The starting design is a 72-residue minibinder that rests its first helix against the strands and neighbouring loops of its target, the tail terminator from Caudoviricetes.

Target sequence: MIDANTLCFPNNVVDFLAIALEGIDPDSRIKKRPIADTDDTQTIAVFPVAWSPNNDSMEMQGRRNEPTLQRYVIMAQSFIADMDEERGIRAHSLLAARVRHTLYRGEAVALNLPTLKVTFEDTAGSVEERVARWGITGQDYMNNQVPSTGKNLFLSTTEIFVETEFV

Starting binder: MPRPPRSREEERENRRLLFHFLYQQQMNLLAGVPSGLTAEDIVANYGESLREGLSFEEQKRRYEELERRARQ

Modelled complex:
């Protein structure tokens, strides 16, 4: 029987990273979608943004029995809203640093993300997708201001890649 | 026989440009500032630029031109 509820690998990465990020602030709710409002003064979000086959080897193959490398891109957003610009900049710099440290140097991520696996069935049998490598490509900052209130908005985006293989 | 160079760095630069405009649009929406471009416009421009083989600078100029026209 084919399991119609096969789990999507990037959703498993997002769920795992959301748990790892909960330790940054008990009052922060980790959203699994892009930040969409300014109601909270501090917000963290994690969500998938891209998938691509890994073309580096020129060995991409559609056969189910051979490893196929894939690359997922996951984004983590950190957001601060503050009426005071200097306070907001400093709070946001700290939040962004805690996020990248957790994702890059945090023990929970470094030890456990490489062990993520998804098993599913197809007509050829059981197939496993597992992490081959992963990393952080960078972190960018942006800011803006709400014209009507003068509220300052600070956003950082941390880009994570996860490459997988099928076994 | 020479082949056009295929740069992985250029592909990465083009993708970085795409994300820059997507997140800038997100911030404009959060601030309540007129964006000028939708996410759909930004993604469509990226796809056209890939099909046409545009350089980073050509793609950047198209984003900026589209943004300017959308604000008027």
């Amino acid at each position: 029987m084919i399991d119609a509820n096969t789990l999507c690998f990037p959703n498993n990465v997002v769920d795992f990273l959301a748990i790892a990020l909960e330790g940054i602030d008990p009052d922060s709710r980790i959203k699994k979608r892009p930040i969409a409002d300014t109601d909270d003064t501090q917000t963290i979000a994690v969500f998938p943004v891209a998938w691509s086959p890994n073309n580096d080897s020129m060995e991409m193959q559609g056969r189910r029995n051979e490893p196929t490398l894939q690359r997922y891109v996951i984004m983590a957003q950190s957001f601060i809203a503050d009426m005071d610009e200097e306070r907001g900049i400093r709070a946001h710099s700290l939040l962004a640093a805690r996020v990248r440290h957790t994702l890059y140097r945090g023990e929970a991520v470094a030890l456990n993300l490489p062990t993520l696996k998804v098993t599913f069935e197809d007509t050829a049998g059981s197939v496993e997708e597992r992490v081959a490598r992963w990393g952080i490509t960078g972190q960018d900052y942006m800011n803006n201001q709400v014209p009507s209130t003068g509220k300052n908005l600070f956003l950082s985006t941390t880009e994570i890649f996860v490459e997988t293989e099928f076994v | 026989m020479p082949r056009p160079p295929r740069s992985r760095e250029e592909e990465r630069e083009n993708r970085r440009l795409l994300f820059h405009f997507l997140y800038q649009q997100q911030m404009n929406l959060l601030a309540g500032v007129p964006s000028g471009l939708t996410a759909e416009d930004i993604v469509a421009n990226y796809g056209e630029s890939l099909r046409e083989g545009l350089s980073f600078e050509e793609q950047k100029r198209r984003y900026e031109e589209l943004e300017r026209r959308a604000r008027q």

Binder residues F19, H20, Y23, Q24 and M27 lie on the target's strands, while Q26 and L30 reach the loop around target I35. Every structure here, and every gain, loss or tie, is estimated by computation and has not been measured. Replacements are always in the binder, and each variant is built from the running best, initially the starting design.

Problem: M27 lies against target M142, N143, N144, L153 and L155, L30 against the I35–T38 loop, and A31 against N144 and V146. What do M27→D, L30→I and A31→R do together?

Solution: The variant ranks lower than the starting design and has no reliable pose. Putting a charged aspartate among largely nonpolar side chains may be costly, but the three effects cannot be separated.

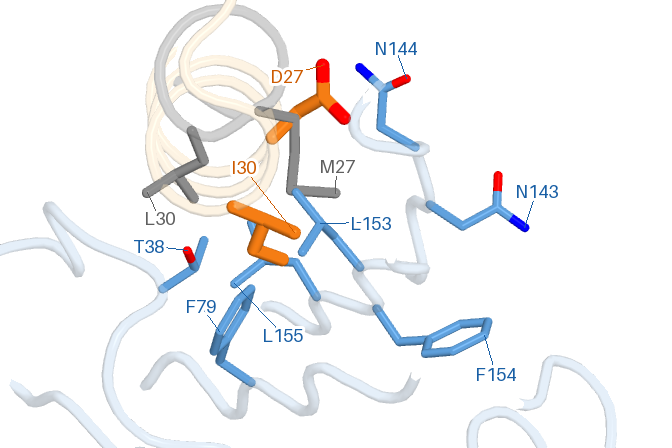
M27→D and L30→I overlaid on the earlier pose near target F79, N144 and L155, with old side chains gray, new ones orange and target residues blue. The close-ups each come from a single predicted structure, whose polar contacts are dashed; only those that persist from model to model count as bonds in the text.

Problem: R8 grazes target D56, M27 covers the patch around target L155, and L30 meets the I35 loop. How does R8→M with M27→R and L30→Y fare?

Solution: It underperforms in silico, and its placement is uncertain. Arginine's charge or tyrosine's bulk could disturb surfaces that previously held smaller, nonpolar side chains.

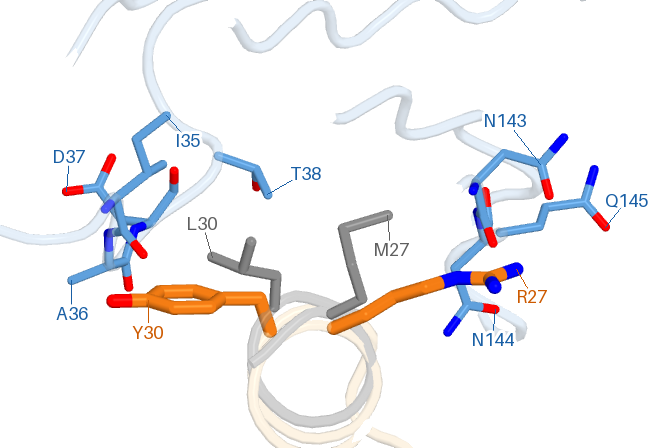
L30→Y and M27→R overlaid on the earlier pose near target I35, D37 and N144.

Problem: Binder Q26 hydrogen-bonds to target Q77 and the backbone of I35. What follows from Q26→N?

Solution: The modelled interaction gets weaker, with no dependable pose. Asparagine keeps the amide but is one carbon shorter, so it probably cannot reach both partners.

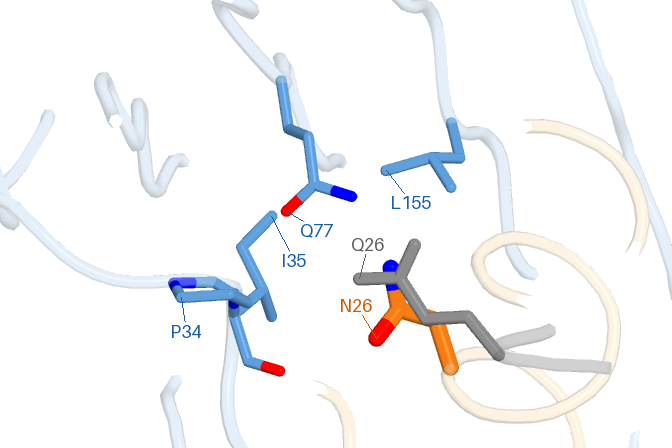
Q26→N beside target I35 and Q77.

Problem: F19 touches target V49, L30 the I35 loop, and A31 target N144 and V146. What is the effect of F19→K, L30→A and A31→E?

Solution: The combination is inferior by the score, and its contacts cannot be assigned. Shrinking one nonpolar side chain and making two others charged plausibly erodes the packing.

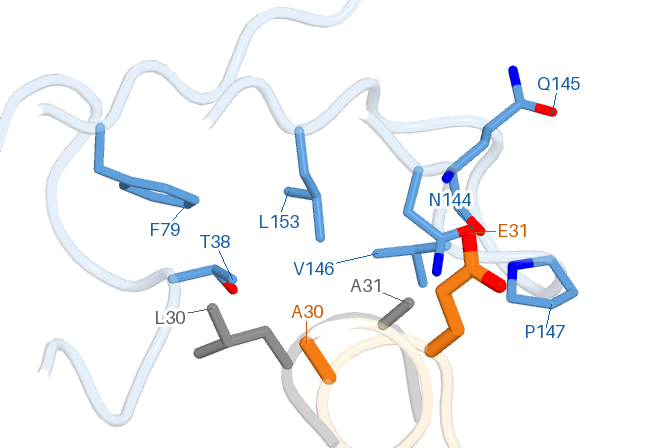
L30→A and A31→E overlaid on the earlier pose near target F79, N144 and V146.

Problem: The methyl group of binder A31 sits against target N144 and V146. What does A31→K do alone?

Solution: It is predicted to diminish binding. No trustworthy pose emerges, but the result suggests that a long, charged side chain fits this spot poorly.

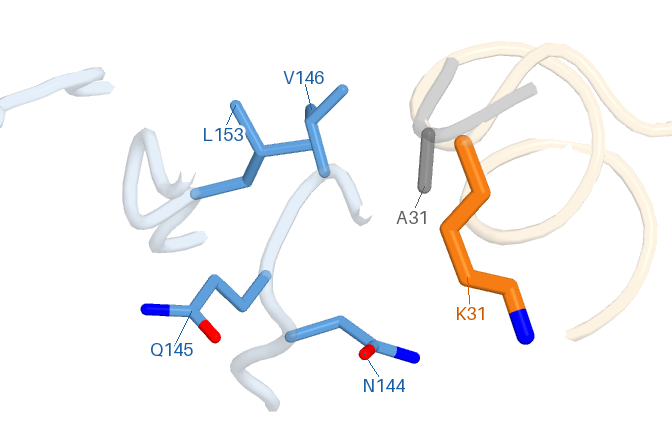
A31→K beside target N144, Q145 and V146.

Problem: Binder Q24 leans on target M142. How does Q24→V compare?

Solution: It ranks about level, so the starting design remains the running best. Valine still meets M142, suggesting that the amide is dispensable. Binder R8 gains a salt bridge to target E163, but binder R8 and R15 approach the like-charged target R71, and binder H20 leaves M142. These changes may cancel.

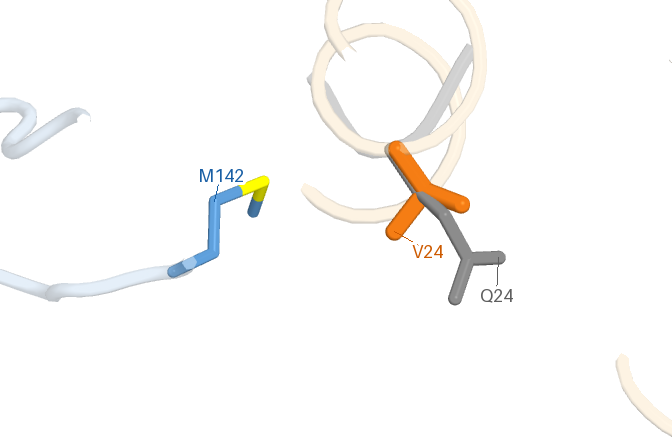
Q24→V beside target M142.

Problem: M27, L30 and A31 span the target from the L155 patch to the I35 loop and V146. What comes of M27→L, L30→W and A31→Y?

Solution: This variant underperforms in silico and cannot be placed with confidence. The large rings may crowd the interface, or branched leucine may fit less well than flexible methionine.

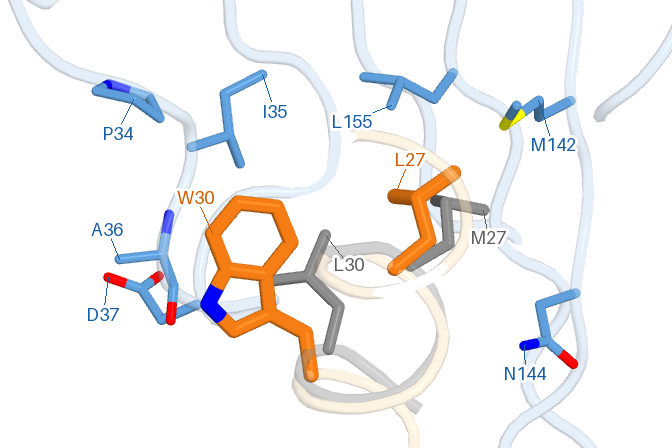
L30→W and M27→L overlaid on the earlier pose near target I35, M142 and L155.

Problem: The amide of binder Q26 links target I35 and Q77. What happens with Q26→D?

Solution: The design ranks lower, without a credible pose. Aspartate is as short as asparagine, again pointing to reach, and its carboxylate cannot donate a hydrogen bond.

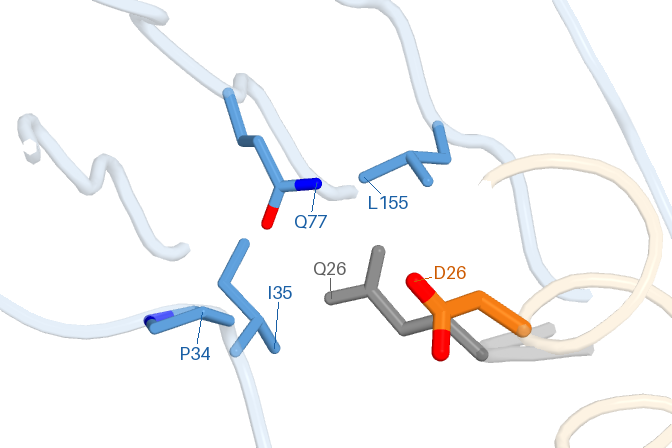
Q26→D overlaid on the earlier pose near target I35 and Q77.

Problem: Binder M27 nestles among target M142, L153 and L155. What does the similarly sized replacement M27→Q do?

Solution: The modelled interaction gets weaker and the pose is unresolved. Because glutamine has about the same length, methionine's nonpolar character probably matters here.

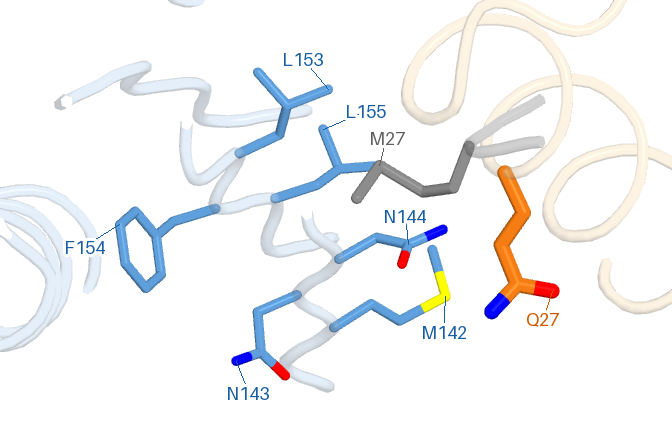
M27→Q among target M142, L153 and L155.

Problem: Binder Q24 has target M142 as its packing partner. What is the result of Q24→L?

Solution: Leucine is inferior by the score and yields no reliable placement. Since valine is tolerated, lost polarity is an unlikely cause. Shape may matter, but the contacts do not settle it.

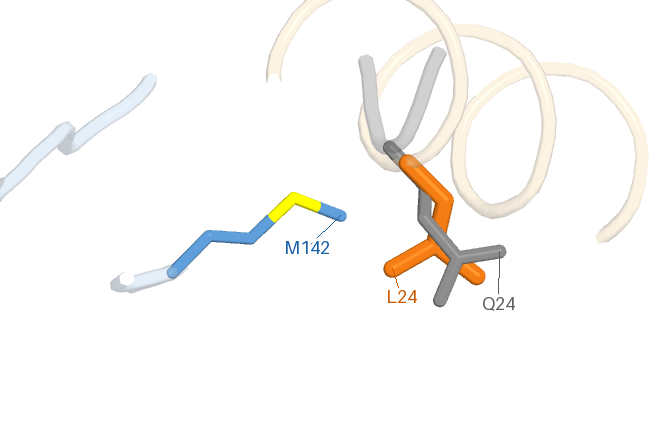
Q24→L overlaid on the earlier pose near target M142.

Problem: R8 brushes target D56, R15 skims target A50 and S52, and L30 rests on the I35 loop. How do R8→S, R15→H and L30→M fare?

Solution: Together they are predicted to diminish binding, and the new contacts are uncertain. Either altered loop packing or the loss of positive charge could be responsible.

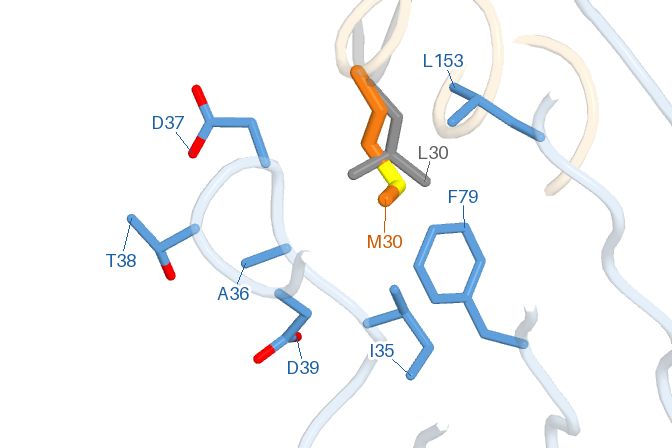
L30→M beside target I35, D37 and F79.

Problem: P5 in a binder loop, L22 in the first helix and N45 in the second have no lasting contact with the target. What do P5→K, L22→A and N45→H do?

Solution: The variant ranks far higher and becomes the running best, so all three replacements carry forward. None of the new residues touches the target steadily, but the pose shifts. Binder F19 leaves target V49 for M75, D140 and T157, while binder N28 loses its hydrogen bond to target N144 and binder V33 leaves target P147. The replacements may act indirectly, changing how the helices settle and seating F19 better, though no single one can be credited.

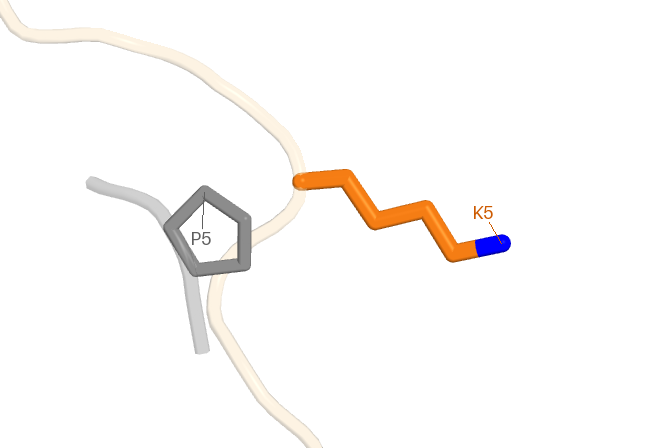
P5→K with the old binder overlaid on the new pose and no target residue close enough to draw.

Problem: F19 now lies on target M75, Q139, D140, T157 and E159, L30 on the I35 loop and F79, and A31 on N144. What follows from F19→M, L30→I and A31→E?

Solution: The modelled interaction gets much weaker than the running best's, leaving no convincing pose. Losing the broad aromatic ring may contribute, as may a long, charged side chain at position 31.

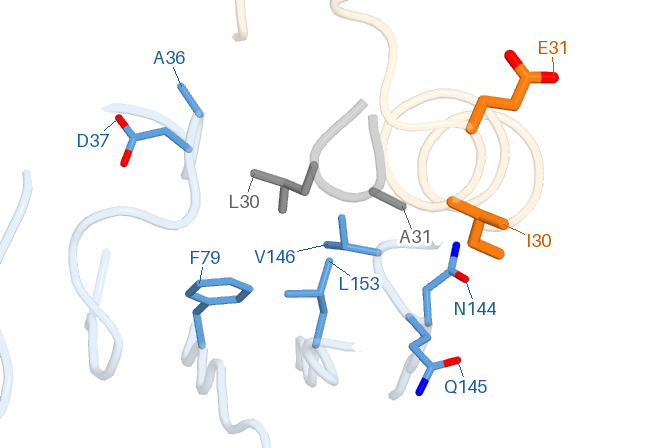
L30→I and A31→E overlaid on the earlier pose near target A36, F79 and N144.

Problem: Q26 bonds to target I35 and Q77, N28 grazes target N144, and L50 in the second helix meets target V73. What about Q26→R, N28→M and L50→Q?

Solution: The set is far inferior by the score, and its pose is undetermined. Arginine may not reproduce glutamine's hydrogen bonds, and a polar residue at 50 may suit V73 poorly.

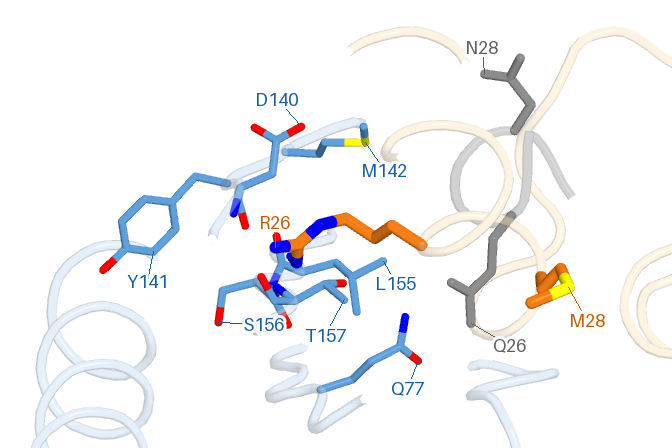
Q26→R and N28→M overlaid on the earlier pose near target Q77, M142 and L155.

Problem: H20 hydrogen-bonds to target D140 and touches M142, Y23 covers target M75, M142 and T157, and M27 fills the L155 patch. How do H20→R, Y23→V and M27→R compare?

Solution: They underperform heavily in silico. In a shifted pose, R20 has no steady contact, V23 only brushes target D140 and M142, and R27 keeps just M142. Binder L30 moves from target I35 to L155, binder Q24 leaves M142, and binder A39 leaves target A36. The combined loss of central packing and the D140 bond is a likely cause.

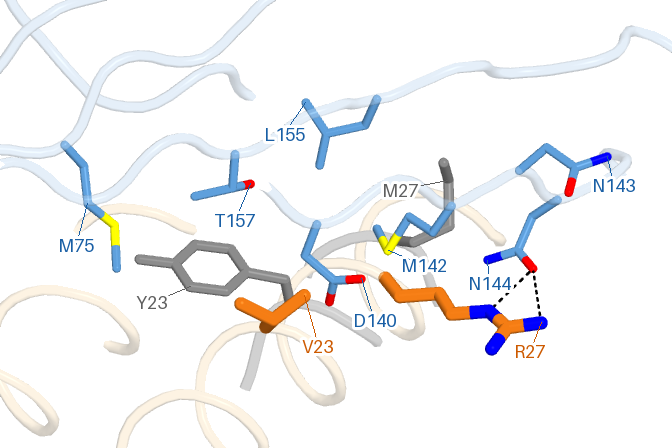
M27→R and Y23→V among target M75, M142, L155 and T157.

Problem: L30 contacts the target's I35 loop and F79. In the second helix, G47 skims target V49 and A50, and R51 skims target W51. What do L30→G, G47→P and R51→E do?

Solution: They are predicted to diminish binding sharply, and no pose is dependable. Glycine removes the side chain that met the loop, and both glycine and proline may destabilize their helices.

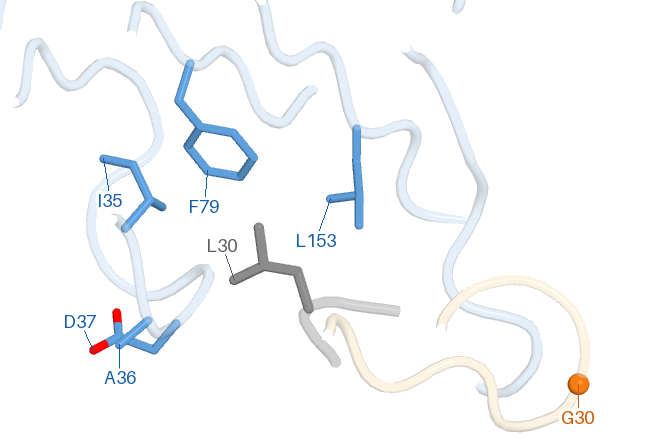
L30→G overlaid on the earlier pose near target I35, A36 and F79.

Problem: Binder M27 still lies against target M142–N144, L153 and L155. What is the effect of M27→P?

Solution: The variant ranks far lower and lacks a clear placement. Proline probably cannot fill the patch, and with no backbone NH it may also kink the helix.

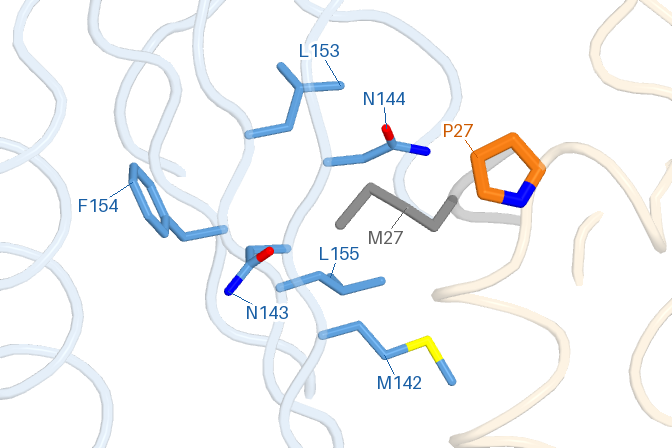
M27→P overlaid on the earlier pose near target M142, L153 and L155.

Problem: The ring of binder Y23 rests on target M75, M142 and T157. What happens with Y23→N?

Solution: It outperforms the running best in silico and is kept. N23 gives up M75 but still touches M142 and T157, and it hydrogen-bonds to T157. Binder F19 gains contact with target G138, and binder Y46 with target E159. The compact amide seems to suit threonine's hydroxyl and may let neighbouring side chains settle closer.

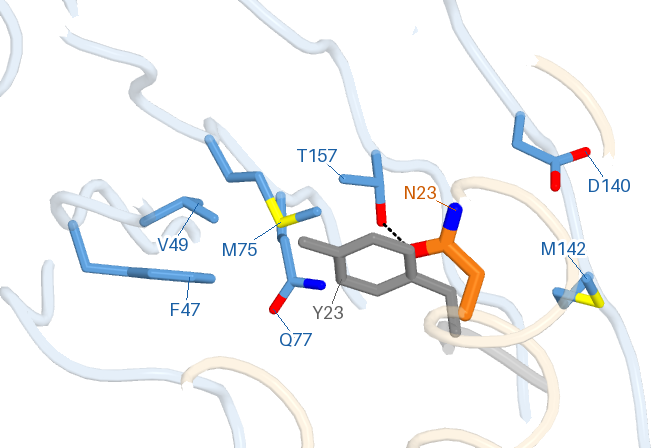
Y23→N among target M75, M142 and T157.

The best design overall carries P5→K, L22→A, Y23→N and N45→H. It ranks far higher than the start, and its interface is predicted with confidence.

Final binder: MPRPKRSREEERENRRLLFHFANQQQMNLLAGVPSGLTAEDIVAHYGESLREGLSFEEQKRRYEELERRARQ

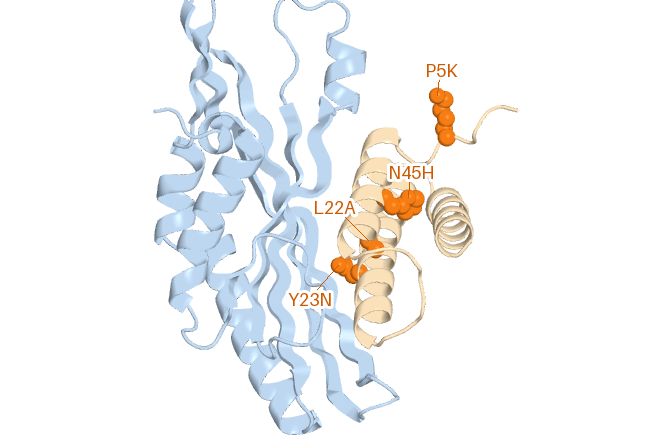
The final complex, with the target pale blue, the binder pale orange and side chains that differ from the start as orange spheres.

Against this target, the predictions favor a first helix that combines nonpolar packing with well-placed hydrogen bonds. Single replacements give the firmest guidance: methionine at 27 for the target's M142, L153 and L155 patch, glutamine at 26 to reach target I35 and Q77, asparagine over tyrosine at 23 beside target T157, and small alanine over lysine at 31. Position 24 accepts glutamine or valine more readily than leucine.

The modelled contacts also support an aromatic ring at 19, histidine at 20 bonding to target D140, and leucine at 30 on the I35 loop, although these positions change only alongside others. The second helix adds a salt bridge from E40 to target R33, a hydrogen bond from Y46 to target E159, and nonpolar packing through V43 and L50. Binder K5, A22 and H45 are favored as a group despite making no steady contact. The predictions argue against shortening residue 26, placing polar residues or proline at 27, and putting long, charged side chains at 31.